The target is the Stage 0 sporulation protein A homolog from Heliobacterium, possibly just one domain of it.

Target sequence: MGTSSDKKSENGKTIIQTDNSSVTVLLVEDNLMNQKLMKILLNKLGYKVDCVNNGLESLTAVTEHQYSLILMDIQMPIMDGLEATRNIRKNEHQYVKNTPIIAVSANRMDEYRDRCFAAGMNDYISKPIEIDELKTKLNYFLSKNCA

Starting minibinder: DDEEEEEIRELMEILEEFMRQFRRQRRRRGSRRFRRLYRKAQDLLDDRRDSRRDRERSDEWIEKLLRLFFELQDFFRKLQRQ

The two are predicted to dock like this:
Amino acid sequence: MGTSSDKKSENGKTIIQTDNSSVTVLLVEDNLMNQKLMKILLNKLGYKVDCVNNGLESLTAVTEHQYSLILMDIQMPIMDGLEATRNIRKNEHQYVKNTPIIAVSANRMDEYRDRCFAAGMNDYISKPIEIDELKTKLNYFLSKNCA
Amino acid sequence: DDEEEEEIRELMEILEEFMRQFRRQRRRRGSRRFRRLYRKAQDLLDDRRDSRRDRERSDEWIEKLLRLFFELQDFFRKLQRQ
Repeated sequence: MGTSSDKKSENGKTIIQTDNSSVTVLLVEDNLMNQKLMKILLNKLGYKVDCVNNGLESLTAVTEHQYSLILMDIQMPIMDGLEATRNIRKNEHQYVKNTPIIAVSANRMDEYRDRCFAAGMNDYISKPIEIDELKTKLNYFLSKNCA
Repeated sequence: DDEEEEEIRELMEILEEFMRQFRRQRRRRGSRRFRRLYRKAQDLLDDRRDSRRDRERSDEWIEKLLRLFFELQDFFRKLQRQ
């Protein structure tokens, strides 16, 4: 019985039950087919997933539910991922403000990646999604007991 | 089990939609990328109809299909930019 289990709520970064369903990812994606594909993938990786259709809906979602990580598509109608991220980083609640955000972008230009980080995103994945890369990045931000 | 059946049904609907898109793009069927993706899609469709598939093979099939779908989305997205 040796593992520490009580740090999850303080930092949001240490998850003792990483193989389990207590981790919920927010997927911000306007394409319904991509929502279905990503939800199936993420569920098979062991995560619960909530989906919203644009950046504005993501702002409401983070006030209603505590997410361990946000997958944020960049180009969306109504509010894009860069603006959504900037607004999340201004939130008064520390857990919302500090939620890991991984950008998902069709653009692979270095300039666009820099804009994602400047907006406050923590990492970035280019389309087409590489499943092994996604697994690695999710594990990095969601793993417990990182040495 | 009912959740996996629903996932497989949804994935099959998506695969069939991509096959319909392949049929519409006859002009572009000469490209090497088009032929490779079409063959992968057909192979996965044929594999699903194999009566010997079990649960472990279903998980492998789903992962292969997801990898293909991300490639197909990119292929058709780039095609529309032209």

All structures and outcomes here are predictions from computation, and none has been checked by experiment.

Does D59S+E63A, in the binder's third helix, damage binding? It does; predicted binding suffers. D59 and E63 form salt bridges with the target's K44 and K135, whereas S59 has no stable contact and A63 only grazes target I131. Losing these charge pairs probably outweighs relieving the repulsion between E63 and target D132. The starting sequence remains the working design.

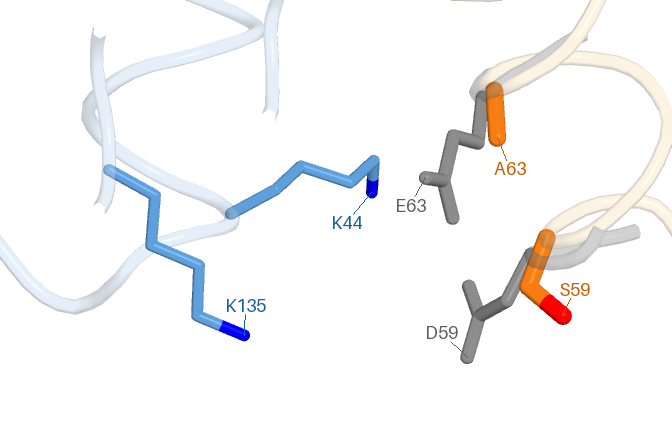
D59S+E63A near target K44 and K135, with old side chains gray, new ones orange and target residues blue. The close-ups each come from a single predicted structure, whose polar contacts are dashed; the text follows the consensus of the predictions, so the two can differ.

Does L11I+F18Y, in the first helix, strengthen the binder's hold? No, the predicted hold gets much weaker. Position 11 moves from target I40 to M33 and L37, while Y18 loses the contact F18 has with M33. The binder shifts, and its salt bridges from E7 and D59 to target K44 break. Either mutation could be responsible, and neither is kept.

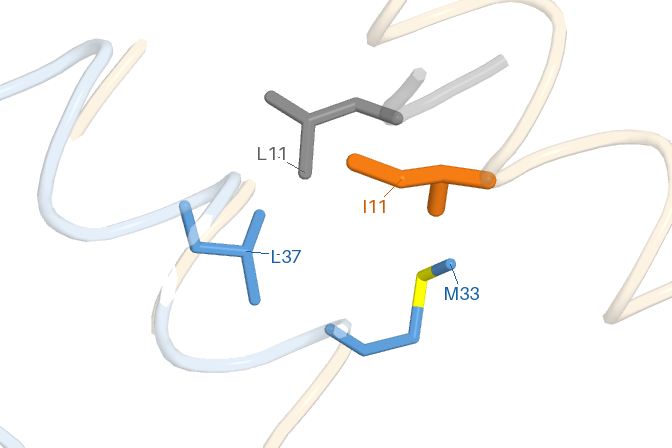
L11I beside target M33 and L37, with the old binder overlaid on the new pose.

Is R67E+F69Y, in the third helix, harmful or helpful to the complex? Harmful, by prediction. E67 gives up the arginine's salt bridge with target D132 and hydrogen-bonds to the backbone of I131. Y69 still lies against target L37 and adds M33, but binder L66 and F70 lose some hydrophobic packing. An acid near D132 may be unwelcome, as may the bulkier ring, and the pair is dropped.

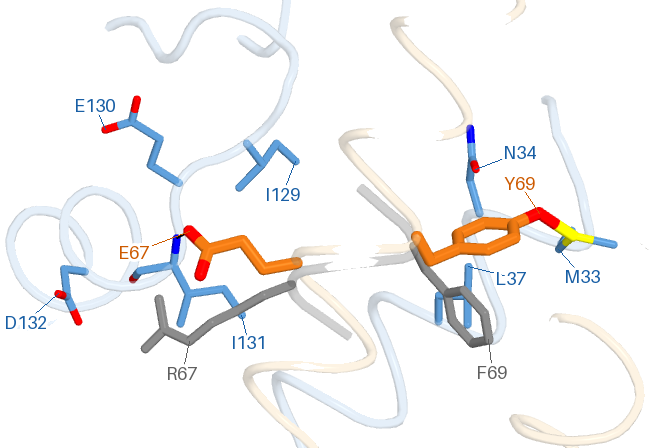
R67E+F69Y with target M33, N34, L37 and I129 through D132.

Does E7L+Q73N, spanning the first and third helices, hurt binding? It doesn't; modelled binding improves. L7 stays against target I40 but gives up the salt bridge to K44. Where Q73 only brushes the target, the shorter N73 hydrogen-bonds to N31 and rests on M33. A better-placed amide is a plausible cause, though the leucine may contribute too. Both mutations enter the working design.

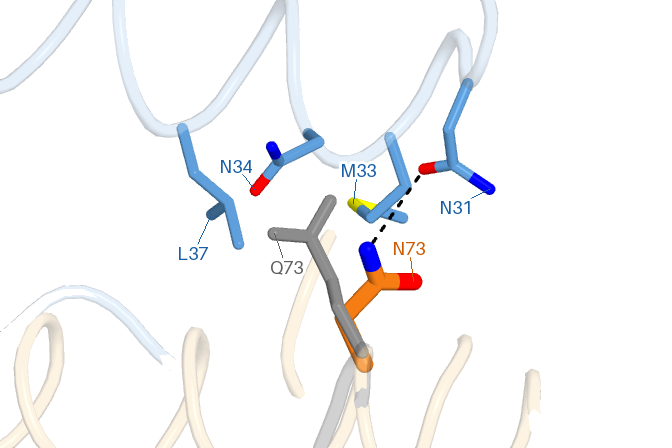
Q73N among target N31, M33, N34 and L37, with the old binder superimposed on the new pose.

Does D74M, in the third helix, tighten the binder's grip in this round? No, the computed grip is far weaker. D74 sits against target P128, while the flexible methionine finds no lasting partner. Binder E63 also loses its salt bridge to target K135, and R67 leaves I131, suggesting that the disturbance spreads along the helix. D74 stays.

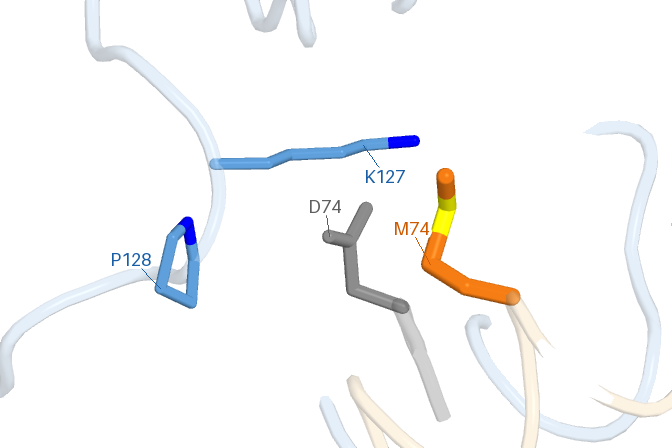
D74M near target K127 and P128.

Does R67Q, in the third helix, harm or help the complex? It is predicted to help. In the working design, R67 forms salt bridges with target E130 and D132. Q67 trades these for hydrogen bonds to the backbone of I129 and I131, while still packing against I131. A neutral amide seems to suit this spot, reaching the backbone without bringing a negative charge near the target's acids, as E67 does. R67Q joins the working design.

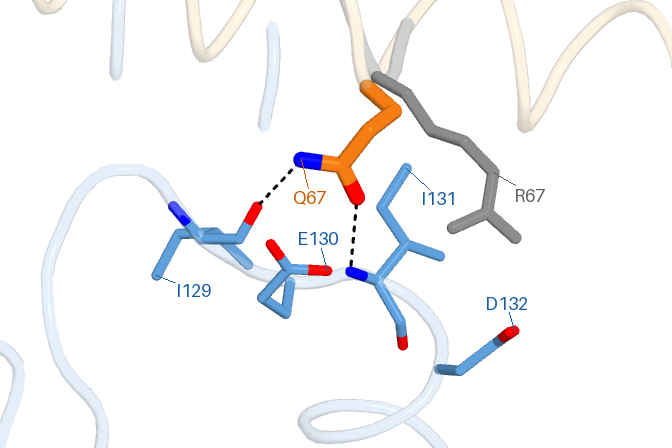
R67Q beside target I129, E130, I131 and D132.

Is binding damaged by L11A, in the first helix? It is; predicted binding suffers badly. L11 now only skims target I40, and A11 only skims M33. However, binder I14 comes away from target K36 and L37, and F18 from M33. The leucine may therefore matter mainly for holding its helix in position, and it is retained.

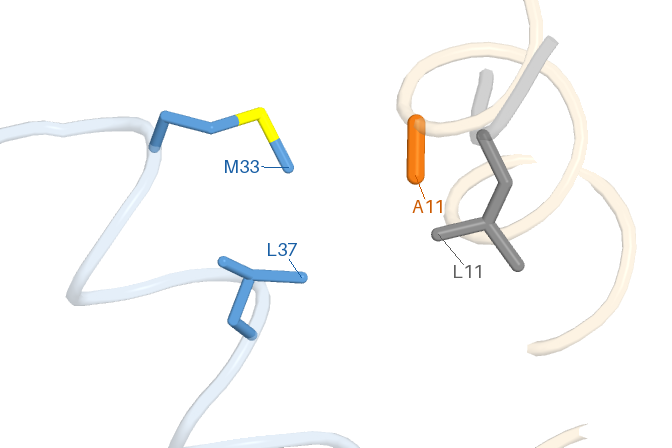
L11A with target M33 and L37, the old binder laid over the new pose.

Does I14V+D59S, in the first and third helices, make the binder hold on more firmly? No, modelled binding gets weaker. I14 nestles against target M33, K36 and L37, which the shorter valine no longer reliably reaches. S59 again forfeits the salt bridge to target K44. Both rounds containing D59S fare worse, but neither isolates it. The working design is unchanged.

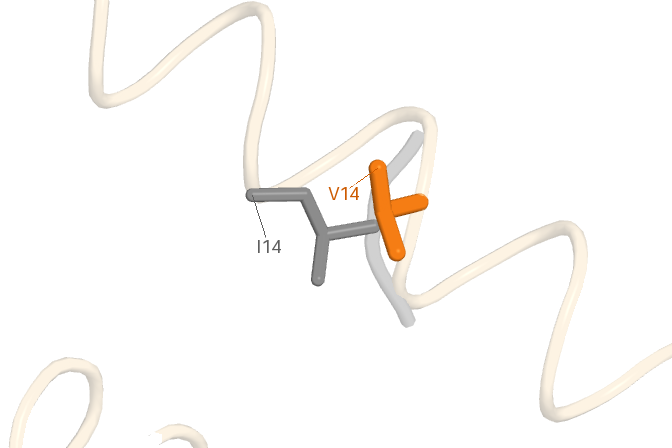
I14V, with the old binder overlaid on the new pose and no target residue near enough to draw.

Is K78R, late in the third helix, harmful or helpful? Neither; the prediction is roughly neutral. K78 has no persistent target contact, and R78 merely brushes P128, while binder E71 loses its packing there. Exchanging positive side chains at the rim apparently matters little, so K78 remains.

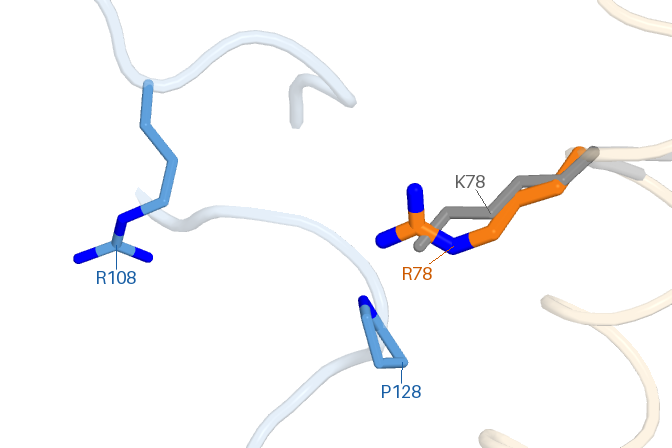
K78R near target R108 and P128.

Does F69W, in the third helix, impair binding? It does; computed binding falls sharply. Tryptophan keeps the phenylalanine's contact with target L37, adds M33 and hydrogen-bonds to N34. Yet binder I14 loses its hold on M33, K36 and L37. The larger ring probably crowds the first helix off this patch, costing more than it gains. F69 is kept.

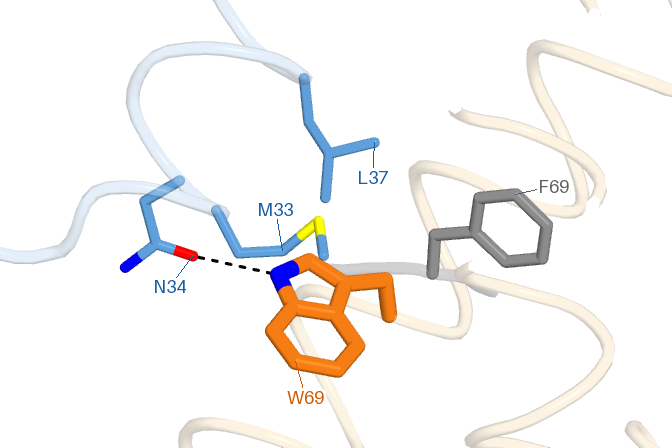
F69W against target M33, N34 and L37.

Does F18L, in the first helix, strengthen the hold on the target? No, binding is expected to weaken. F18 lies on target M33, but leucine makes no dependable contact. Binder I14 also detaches, while E3 and E4 form salt bridges with target K39 and K44. Those charge pairs seem a poor substitute for the lost packing, and the mutation is discarded.

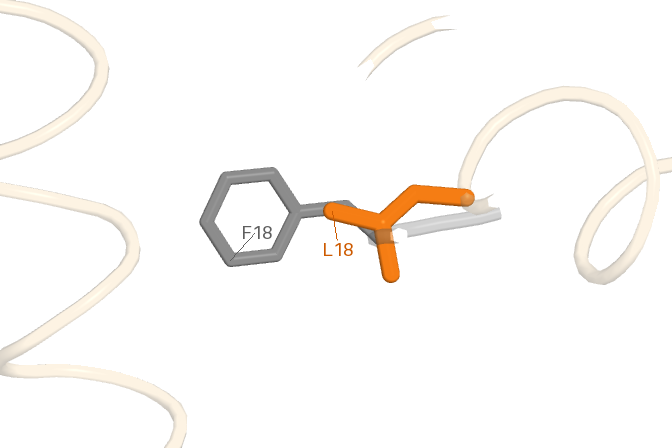
F18L, with the old binder superimposed on the new pose and no target residue within drawing range.

Does Q42D+E71K, in the second and third helices, hurt or help the complex? Neither; predicted binding is about the same. Position 42 has no consistent target contact in either form. K71 removes the repulsion between E71 and target E130 but keeps only a glancing touch on P128, so the effects may cancel. Neither mutation is carried forward.

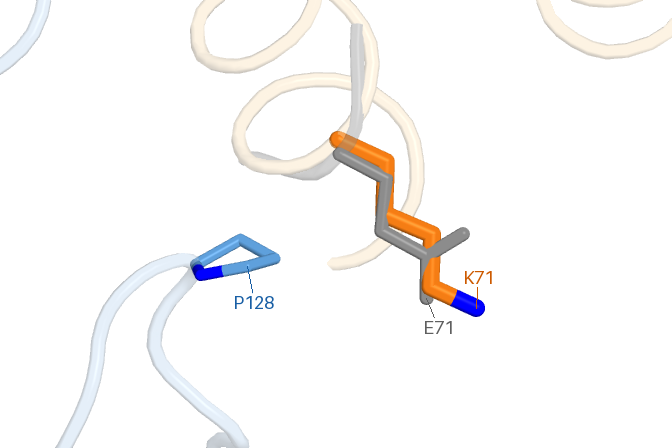
E71K beside target P128.

Does D74F+R81N, toward the end of the third helix, damage binding? It doesn't; modelled binding is stable. F74 keeps the contact with target P128 and adds K127, while N81 loses the arginine's faint touch on A106. Unlike methionine, the flat ring stays against the proline, which may be why it is tolerated. The working design stands.

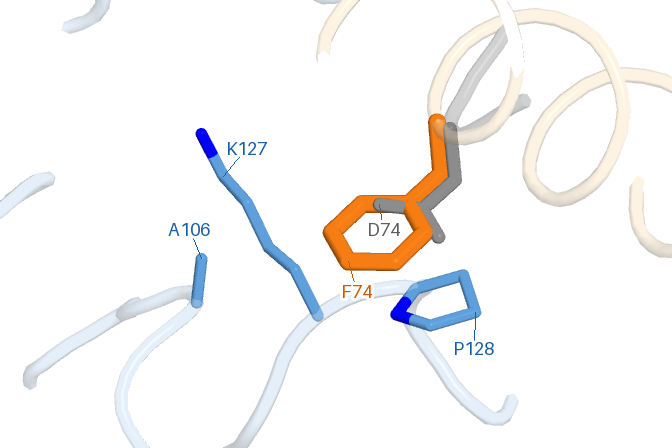
D74F with target A106, K127 and P128.

Does I62F+D74F, in the third helix, give a firmer hold? No, predicted binding stays roughly where it is. I62 contacts target K44, and F62 extends this to I40 and L41. F74 covers target A106, K127 and P128, while binder D59 loses its packing on K44. The contacts don't explain why the broader coverage brings no gain, and the pair is set aside.

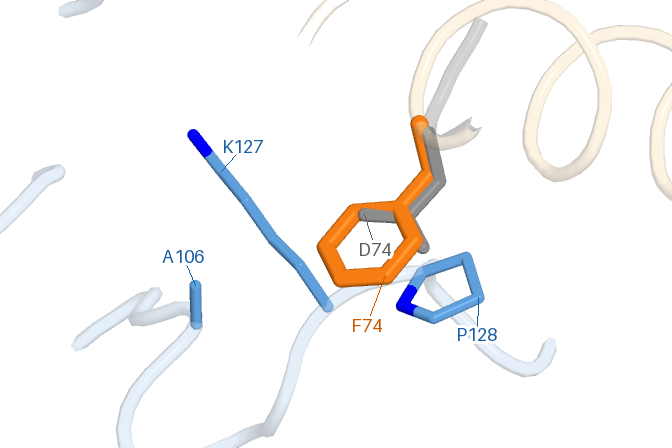
D74F alongside target A106, K127 and P128.

Is E10R+F70R, in the first and third helices, harmful or helpful? Very harmful, according to the prediction. Beforehand, E10 rests on target I40, and F70 sits among L37, M38, I129 and I131. Afterward, the binder cannot be placed reliably, so the new contacts are unknown. Forcing a charge into the hydrophobic site at position 70 is a likely cause, though E10R may share the blame. Both are rejected.

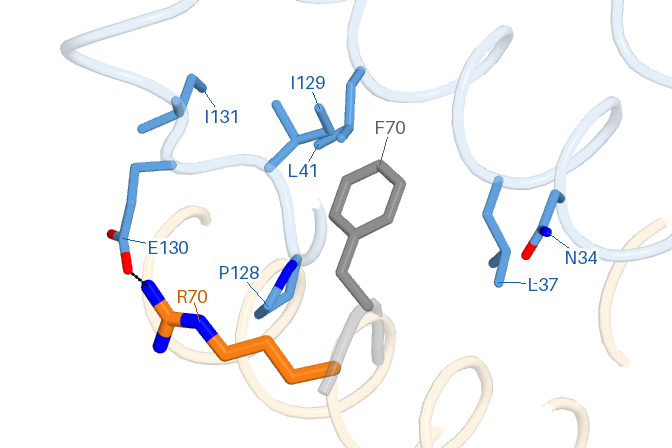
F70R in an uncertain pose among target N34, L37, L41 and P128 through I131.

Does E10N+F70I, at those same positions, weaken binding? It doesn't; computed binding holds about steady. N10 only grazes target I40. I70 gives up target L37, M38 and I129 but keeps I131 and adds P128. This suggests that position 70 needs hydrophobic character more than an aromatic ring. The pair is not adopted.

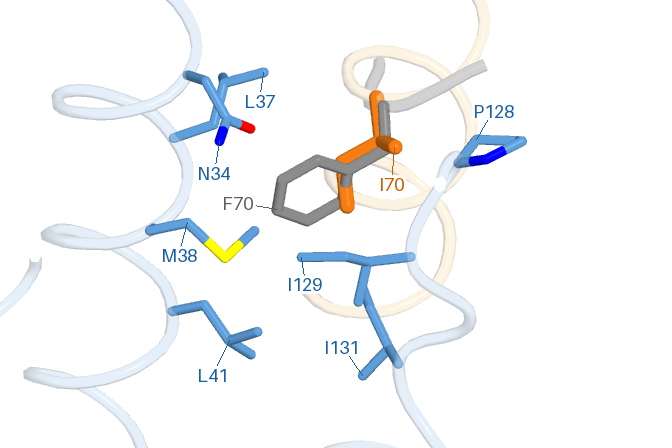
F70I among target N34, L37, M38, L41, P128, I129 and I131.

The best design overall carries E7L+Q73N+R67Q. It is predicted to bind far better than the starting design, and its interface is modelled with confidence.

Final sequence: DDEEEELIRELMEILEEFMRQFRRQRRRRGSRRFRRLYRKAQDLLDDRRDSRRDRERSDEWIEKLLQLFFELNDFFRKLQRQ

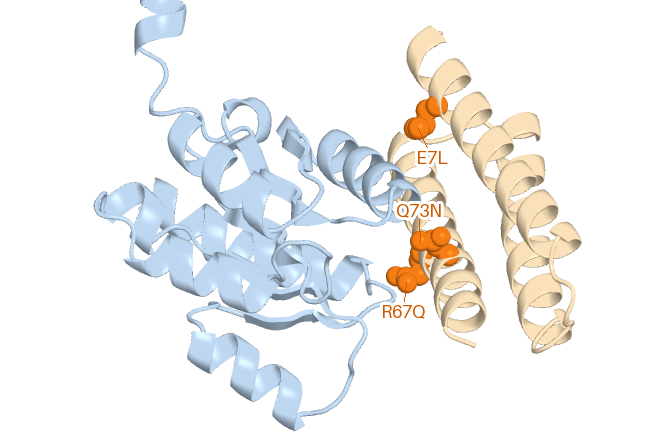
The final complex, with the target pale blue, the binder pale orange and side chains that differ from the start as orange spheres.

For this target, the predictions favor a hydrophobic center with well-placed polar groups around it. The binder's third helix supplies L66 against target I40 and L41, F69 against L37, and a hydrophobic residue at 70 reaching I131. Its first helix covers the target's M33 patch with I14 and F18, apparently supported by L11.

Around that center, the predictions favor neutral amides: binder Q67 for the backbone of target I129 and I131, and N73, which arrives together with L7, for N31 and N34. They also favor keeping the binder's acids D59 and E63 opposite target K44 and K135. Binder position 74 appears to need contact with target P128, which aspartate or phenylalanine provides, while positions 42, 71, 78 and 81 seem tolerant of the mutations tried.

The modelled results argue against shrinking binder residues 11 or 18, enlarging 69 or placing methionine at 74. On the less direct evidence of paired mutations, they also discourage shortening 14 or putting a charge at 70. Above all, they disfavor new contacts that come at the price of pulling the first helix off target M33 and L37.